Q: The target is a bacterial carrier domain-containing protein: MDEVGTKIVEILKKHMKEPRDDISLSTPLTDLKIESLDLAMIVFDIEDTFGIEIPYNANEDVEDFKTVGSVVDRVKDLMAKGPEAAGAKA

The starting antibody Fv, numbered sequentially along each chain, is: VH: EVQLVQSGAEVKKPGSSVKVSCKASGYIFTFSLMHWVRQAPGQSLEWIGYIQAYYGRIDYNQKFKNRATLTVDNPTNTAYMELSSLRSEDTAFYYCVNQDFFSFYWGQGTLVTVSS VL: DIQLTQSPSTLSASVGDRVTITCRASESLSLLLILSITWFQQKPGKAPKLLMYALSILESGVPSRFSGSGSGTEFTLTISSLQPDDFATYYCQQRRSARWSFGQGTKVEVK

Predicted complex (target, then binder):
Amino acid sequence: MDEVGTKIVEILKKHMKEPRDDISLSTPLTDLKIESLDLAMIVFDIEDTFGIEIPYNANEDVEDFKTVGSVVDRVKDLMAKGPEAAGAKA
Amino acid sequence: EVQLVQSGAEVKKPGSSVKVSCKASGYIFTFSLMHWVRQAPGQSLEWIGYIQAYYGRIDYNQKFKNRATLTVDNPTNTAYMELSSLRSEDTAFYYCVNQDFFSFYWGQGTLVTVSS
Amino acid sequence: DIQLTQSPSTLSASVGDRVTITCRASESLSLLLILSITWFQQKPGKAPKLLMYALSILESGVPSRFSGSGSGTEFTLTISSLQPDDFATYYCQQRRSARWSFGQGTKVEVK
Repeated sequence: MDEVGTKIVEILKKHMKEPRDDISLSTPLTDLKIESLDLAMIVFDIEDTFGIEIPYNANEDVEDFKTVGSVVDRVKDLMAKGPEAAGAKA
Repeated sequence: EVQLVQSGAEVKKPGSSVKVSCKASGYIFTFSLMHWVRQAPGQSLEWIGYIQAYYGRIDYNQKFKNRATLTVDNPTNTAYMELSSLRSEDTAFYYCVNQDFFSFYWGQGTLVTVSS
Repeated sequence: DIQLTQSPSTLSASVGDRVTITCRASESLSLLLILSITWFQQKPGKAPKLLMYALSILESGVPSRFSGSGSGTEFTLTISSLQPDDFATYYCQQRRSARWSFGQGTKVEVK
């Protein structure tokens, strides 16, 4: 799991009632037992961590946010919107 | 823990520039943001902007967009805020600020005094 | 950008008083943005101190006499029974896509 994925798992664990160490990219978000209010806070933490804007008001993100991997992919796509930066990966 | 240590106080003439440094420790620049905030003595807090060190993403308060420049030197883990065309109204404490989730880490502040 | 306007700018109060500080946003905030509402306490000569985050969650060590609420455009910080340590300036703050804005501050001073 790359640095972006690792950071997103850390954010997800923060908002889980019972954090787990067995989270992978294929893990469904529904398996993490995150309440809908906690999901809004997760979006907030991701935006602040990565300096991006996730379109929350569209609410179509529910389908885009099915697995941990799909969240990571969405975040990477949003990060790529700005000017190209040297060393986007660690 | 994040620690932010800023450069010392500066006295500047109108029309000149100032560059304030903020050295971070316990802070990984890969995906983190550094914000800059100022406060004139006895006045309100004012957000200047942020820089995301790794990607070089920068955003400014519109008020400062044409005069402020935010940069980072990754090898030294140091952020910089430069303000040009200084006026007396720019006399303020300048803070670097890192937000980690809901924790805020403030530098100690740098007093910049602009006087003729 | 979202502008925050605090009221009152200055509030004179006595120990034991109930104090309410209002922060108004220039546009109605979504649920996500409401959770960005943050309150700082600042005393002279010091950097601001985090008091409350996510609209209503107290920072560790903050007494339960502080509370926060709000929705839409109006957000409040309430001190149920003012104590001597509470004379300070209070700032609301919000963030949107990592862009910050601060209210202009409310000074709570001895009556």

A: Every structure and binding effect described here is a computational prediction, not a measurement.

Q: Does the design with heavy-chain F101Y and light-chain L32N and R95L bind less well than the start?

A: Yes, it is predicted to bind less well. Originally, heavy-chain Phe101 meets target Ile11, Lys14 and Asp45, light-chain Leu32 covers target Ala40, Val43, Phe44 and Tyr56, and light-chain Arg95 pairs with target Asp48. The variant cannot be placed reliably, so lost hydrophobic contact and charge pairing are only possible causes.

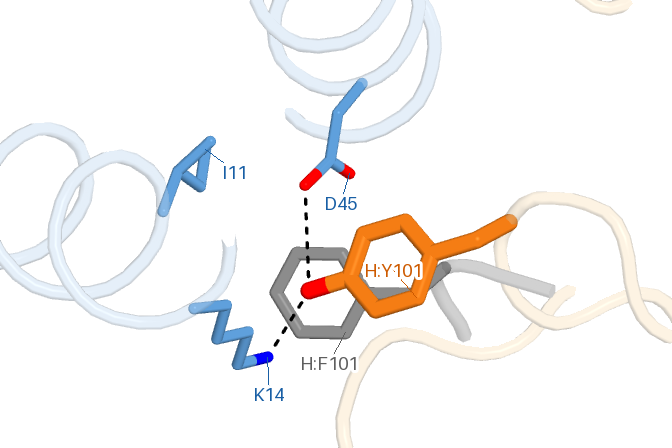
Heavy-chain F101Y near target Ile11, Lys14 and Asp45, with the old side chain gray, the new orange and the target's residues blue. Dashes in these pictures mark polar contacts in a single prediction; the description keeps to bonds found in a majority of the models.

Q: With heavy-chain F31K and light-chain S97N, would binding get stronger?

A: No, it is expected to weaken. Heavy-chain Phe31 lay against target Glu3, Val4, Phe50 and Met79, and light-chain Ser97 against target Glu53. Lysine may suit that largely oily patch poorly, but the new placement is uncertain.

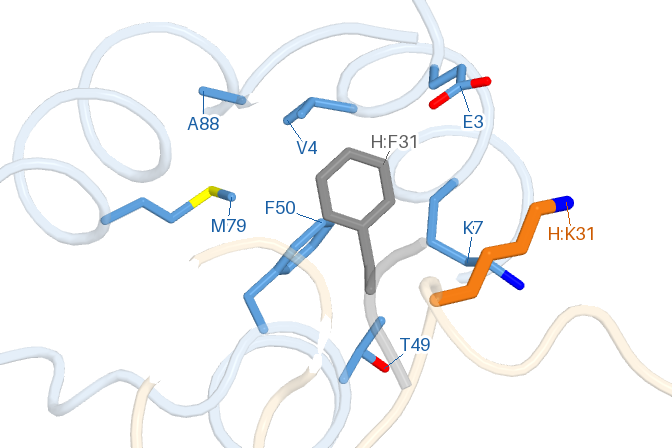
Heavy-chain F31K, overlaid on the earlier pose, near target Val4, Phe50 and Met79.

Q: What happens with heavy-chain L33T and light-chain S36I?

A: Predicted binding deteriorates. Heavy-chain Leu33 touched target Gly51, and light-chain Ser36 touched target Phe44. Isoleucine might crowd that ring, though no dependable pose emerges to show it.

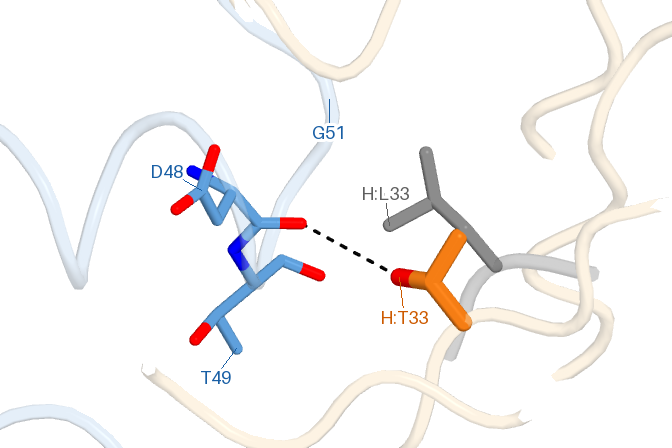
Heavy-chain L33T near target Asp48, Thr49 and Gly51.

Q: Does the heavy-chain Y54F design bind less well?

A: No, about as well in the prediction. This CDR-H2 tyrosine had no lasting target contact, and phenylalanine only grazes target Glu3 in a shifted pose. The hydroxyl seems dispensable.

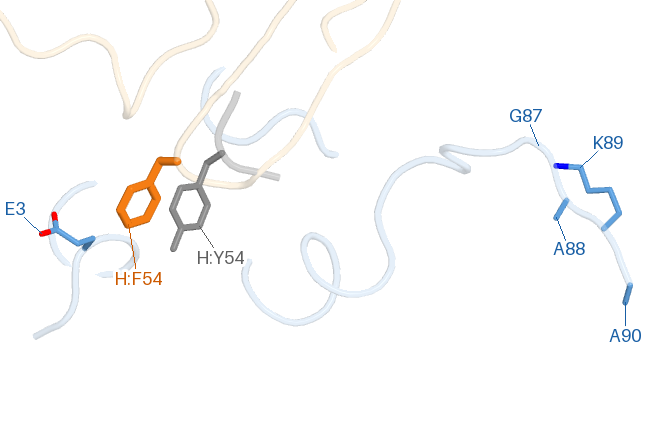
Heavy-chain Y54F near target Glu3.

Q: Would light-chain L32I and S36G strengthen binding?

A: Yes, the predicted gain is large, making this the best design so far. In CDR-L1, Ile32 keeps leucine's four target partners, while Gly36 only brushes target Phe44. The binder shifts: light-chain Leu35 trades target Leu37 for Phe44, and heavy-chain Arg57 hydrogen-bonds to the target's Met79 backbone. Removing a side chain may allow a better fit, but the two substitutions are not separated.

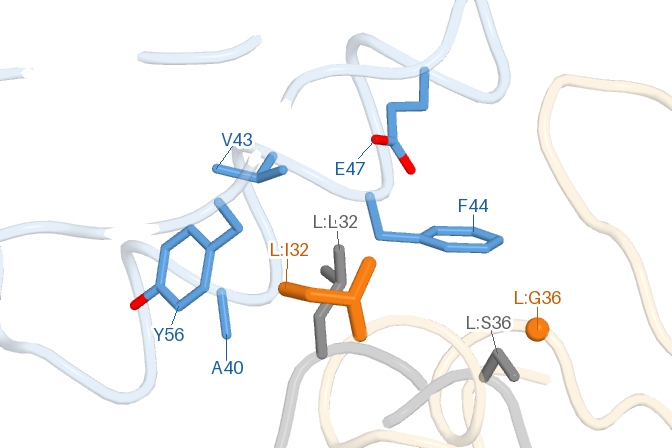
Light-chain L32I and S36G near target Ala40, Val43, Phe44 and Tyr56.

Q: What happens when that design takes light-chain I32L and S97Y?

A: Predicted binding deteriorates sharply. Restored Leu32 misses target Tyr56. Tyr97 replaces serine's hydrogen bond to the target's Ile52 backbone with one to Glu53, while light-chain Arg96 loses its salt bridge to that glutamate. Either substitution could be responsible.

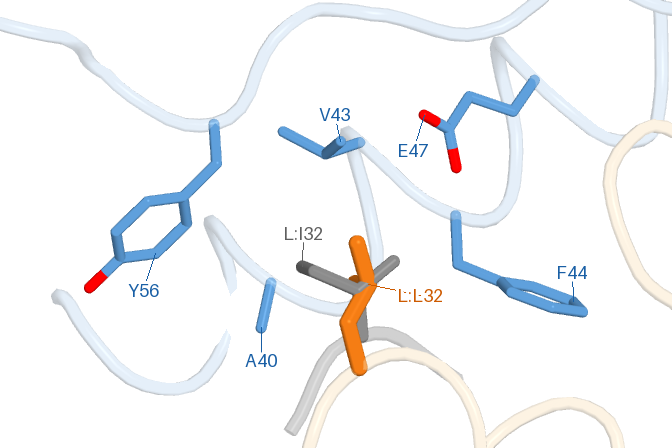
Light-chain I32L near target Val43, Phe44 and Tyr56.

Q: Does the design with heavy-chain F31Y and Q99K and light-chain A98S bind less well than the best design so far?

A: No, predicted binding is similar. As the pose moves, heavy-chain Tyr31 keeps target Val4 and trades Glu3 and Phe50 for Met79. Heavy-chain Lys99 turns a hydrogen bond with target Asp48 into a salt bridge, and light-chain Ser98 bonds to that residue's backbone. Heavy-chain Phe101 loses target Lys7 and Glu10, so gains and losses may cancel.

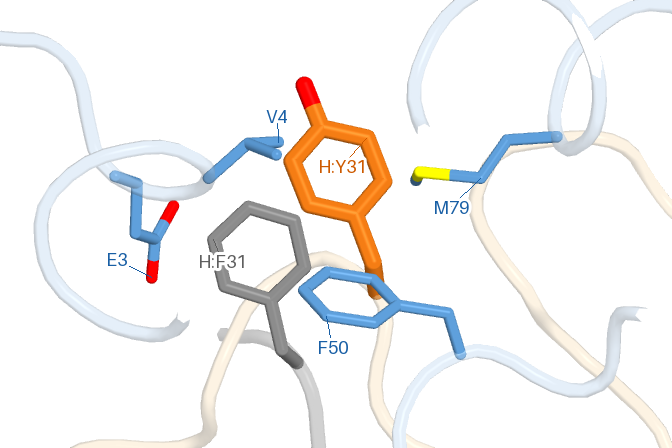
Heavy-chain F31Y near target Glu3, Val4, Phe50 and Met79.

Q: Would heavy-chain F31L alone strengthen binding?

A: No, it is expected to stay about the same. Leucine keeps target Glu3 and Val4 but misses Phe50, suggesting that this CDR-H1 position needs no ring.

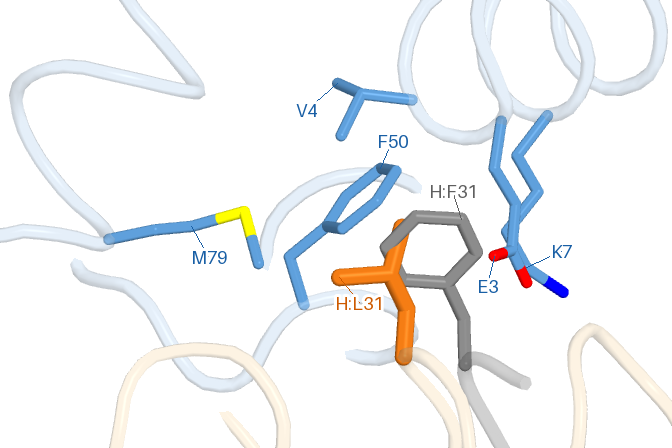
Heavy-chain F31L near target Glu3, Val4 and Phe50.

Q: What happens with light-chain I32S and G36K?

A: Computed binding falls steeply. Of isoleucine's target partners, Ser32 retains only Phe44. Lys36 reaches target Asp48 and the binder moves, pulling light-chain Leu35 off target Ala40 and light-chain Arg95 off target Phe44. Lost hydrophobic cover and added bulk could both matter.

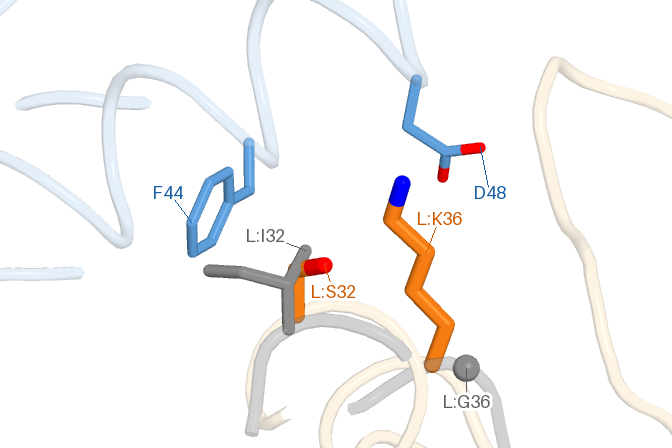
Light-chain I32S and G36K near target Phe44 and Asp48, with the old binder overlaid on the new pose.

Q: Does the light-chain S97A design bind less well?

A: No, it is predicted to bind better and becomes the best design so far. Alanine gives up the hydrogen bond to the target's Ile52 backbone but rests against Ile52 and Glu53. Heavy-chain Phe102 also moves from target Lys14 and Asp45 to Phe44. A methyl group may fit beside this target loop more easily than a hydroxyl that needs a partner.

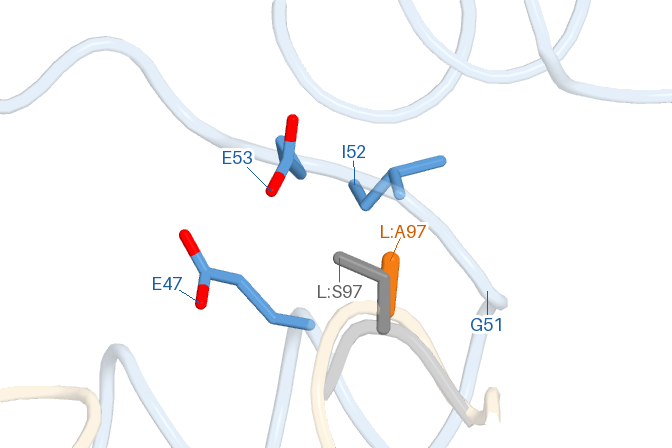
Light-chain S97A near target Ile52 and Glu53.

Q: Would adding heavy-chain Y55F strengthen binding?

A: No, modelled binding stays about the same. Phenylalanine adds target Glu3 and Phe50 to tyrosine's Val4 and Met79, while light-chain Arg95 loses some contact with target Asp48. Broader contact need not bring a gain.

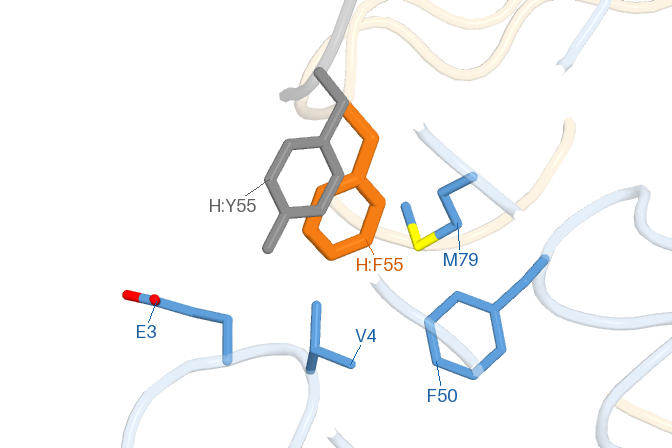
Heavy-chain Y55F near target Glu3, Val4, Phe50 and Met79.

Q: What happens with heavy-chain I58K and F101Y and light-chain R96I?

A: Predicted binding deteriorates greatly. Heavy-chain Tyr101 keeps target Lys14 but loses Glu10 and Ile11, and light-chain Ile96 cannot make arginine's salt bridge with target Glu53. These seem likelier causes than heavy-chain Lys58, which loses only faint contacts with target Pro83 and Glu84.

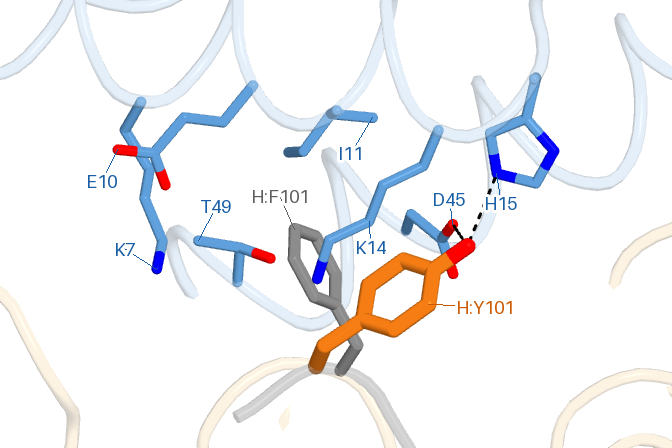
Heavy-chain F101Y near target Glu10, Ile11 and Lys14.

Q: Does the light-chain G36V design bind less well?

A: Yes, far less well in the prediction. Valine presses on target Phe44, which glycine scarcely met, and the binder shifts. Heavy-chain Asp100 loses its salt bridge with target Lys7, and heavy-chain Tyr55 leaves target Val4. This lone substitution suggests that bulk here disturbs distant contacts.

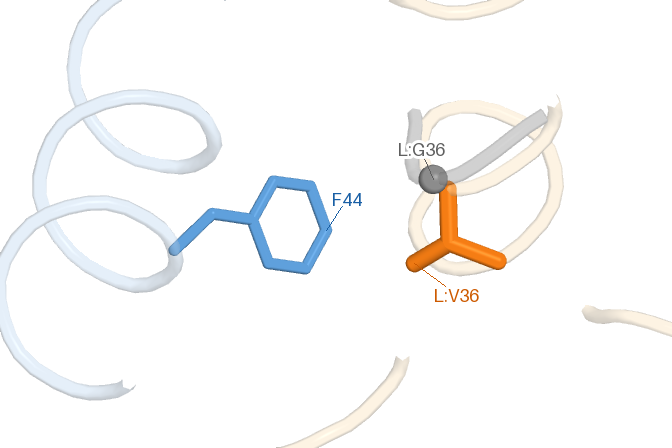
Light-chain G36V near target Phe44, with the old binder overlaid on the new pose.

Q: Would heavy-chain Y54H and R57S strengthen binding?

A: No, it is expected to weaken. Heavy-chain His54 loses tyrosine's contact with target Glu3, and heavy-chain Ser57 loses arginine's hydrogen bonds to the backbone of target Phe50, Gly51 and Met79. Serine's short reach is a plausible cause, though it is not isolated.

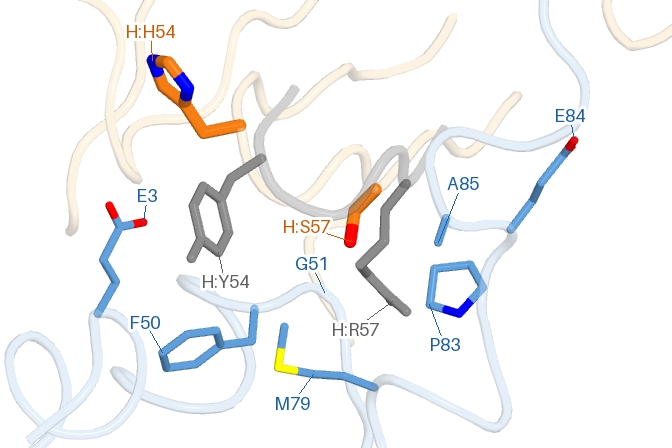
Heavy-chain R57S and Y54H near target Glu3, Phe50, Gly51 and Met79.

Q: What happens with heavy-chain Y54L and Y55F and light-chain L35K?

A: Predicted binding improves, and this becomes the best design so far. Heavy-chain Leu54 keeps target Glu3, and heavy-chain Phe55 again extends to target Glu3 and Phe50. Light-chain Lys35 preserves leucine's contacts with target Ala40, Met41 and Phe44 and adds a salt bridge to Asp38, as suits a greasy stem with a charged tip. Since Y55F alone was neutral, the gain presumably involves the other substitutions.

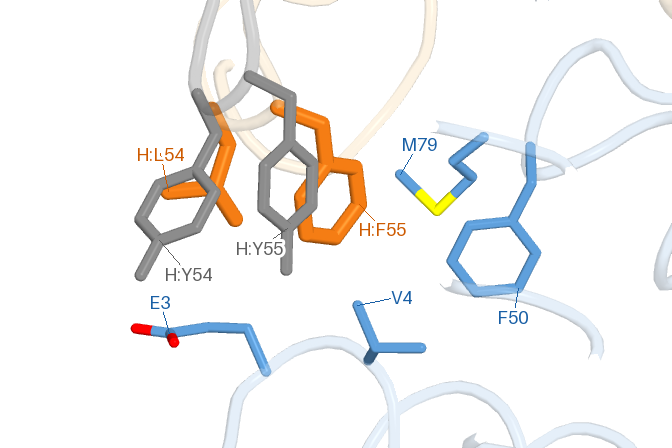
Heavy-chain Y55F and Y54L near target Glu3, Val4, Phe50 and Met79.

Q: Does the design with heavy-chain F101M and light-chain R95S and A97K bind less well?

A: Yes, the predicted loss is large. Heavy-chain Met101 misses target Lys14. Light-chain Ser95 loses target Phe44 and reduces the Asp48 salt bridge to a hydrogen bond. Light-chain Lys97 leaves target Ile52 to pair with Glu53, and the pose shifts. That new charge pair apparently cannot offset the losses.

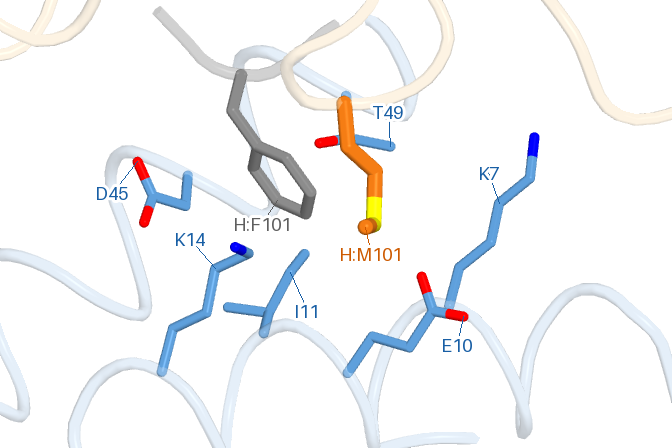
Heavy-chain F101M near target Lys7, Glu10, Ile11 and Lys14.

Q: Would heavy-chain F102D strengthen binding?

A: No, it is expected to stay about the same. Aspartate loses the ring's contacts with target Met41 and Phe44 and sits near the like-charged Asp45, while heavy-chain Leu33 gains target Thr49. The contacts do not explain this tolerance.

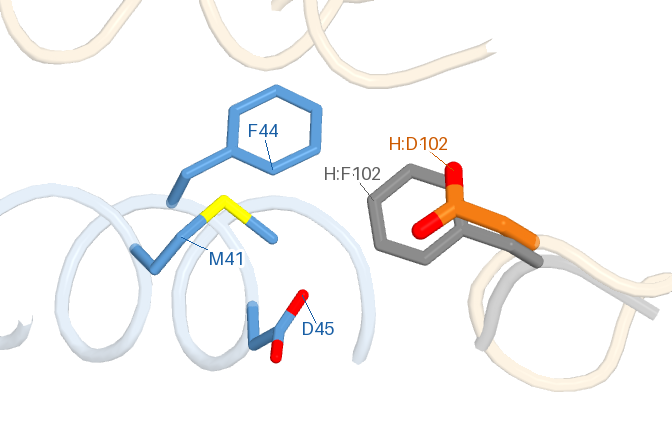
Heavy-chain F102D near target Met41, Phe44 and Asp45.

Q: Which design is best overall?

A: The one carrying heavy-chain Y54L and Y55F and light-chain L32I, L35K, S36G and S97A. It is predicted to bind far better than the start, with a confidently modelled interface: VH: EVQLVQSGAEVKKPGSSVKVSCKASGYIFTFSLMHWVRQAPGQSLEWIGYIQALFGRIDYNQKFKNRATLTVDNPTNTAYMELSSLRSEDTAFYYCVNQDFFSFYWGQGTLVTVSS VL: DIQLTQSPSTLSASVGDRVTITCRASESLSLILIKGITWFQQKPGKAPKLLMYALSILESGVPSRFSGSGSGTEFTLTISSLQPDDFATYYCQQRRAARWSFGQGTKVEVK

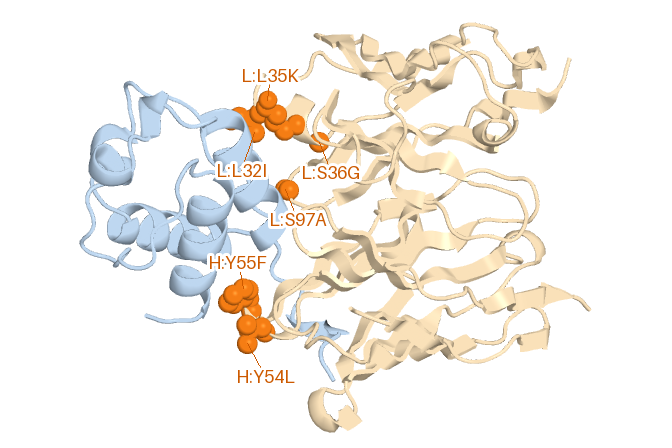
The final complex, with the target pale blue, the binder pale orange and side chains differing from the start as orange spheres.

Q: What does this target want from a binder?

A: The predictions favor hydrophobic cover on its helices: light-chain Ile32 over target Ala40, Val43 and Phe44, heavy-chain Phe101 against target Ile11, and a ring at heavy-chain 55 over target Val4 and Met79. They also favor long, basic side chains: light-chain Lys35, Arg95 and Arg96 for target Asp38, Asp48 and Glu53 respectively, and heavy-chain Arg57 for the target's backbone. Much of this evidence comes from combined substitutions.

Single substitutions give the clearest preferences: glycine at light-chain 36 and alanine at light-chain 97. Heavy-chain 31, 54 and 102 tolerate some change. The predictions argue against bulk at the two small positions, polar residues at light-chain 32, and replacing heavy-chain Phe101 or those arginines.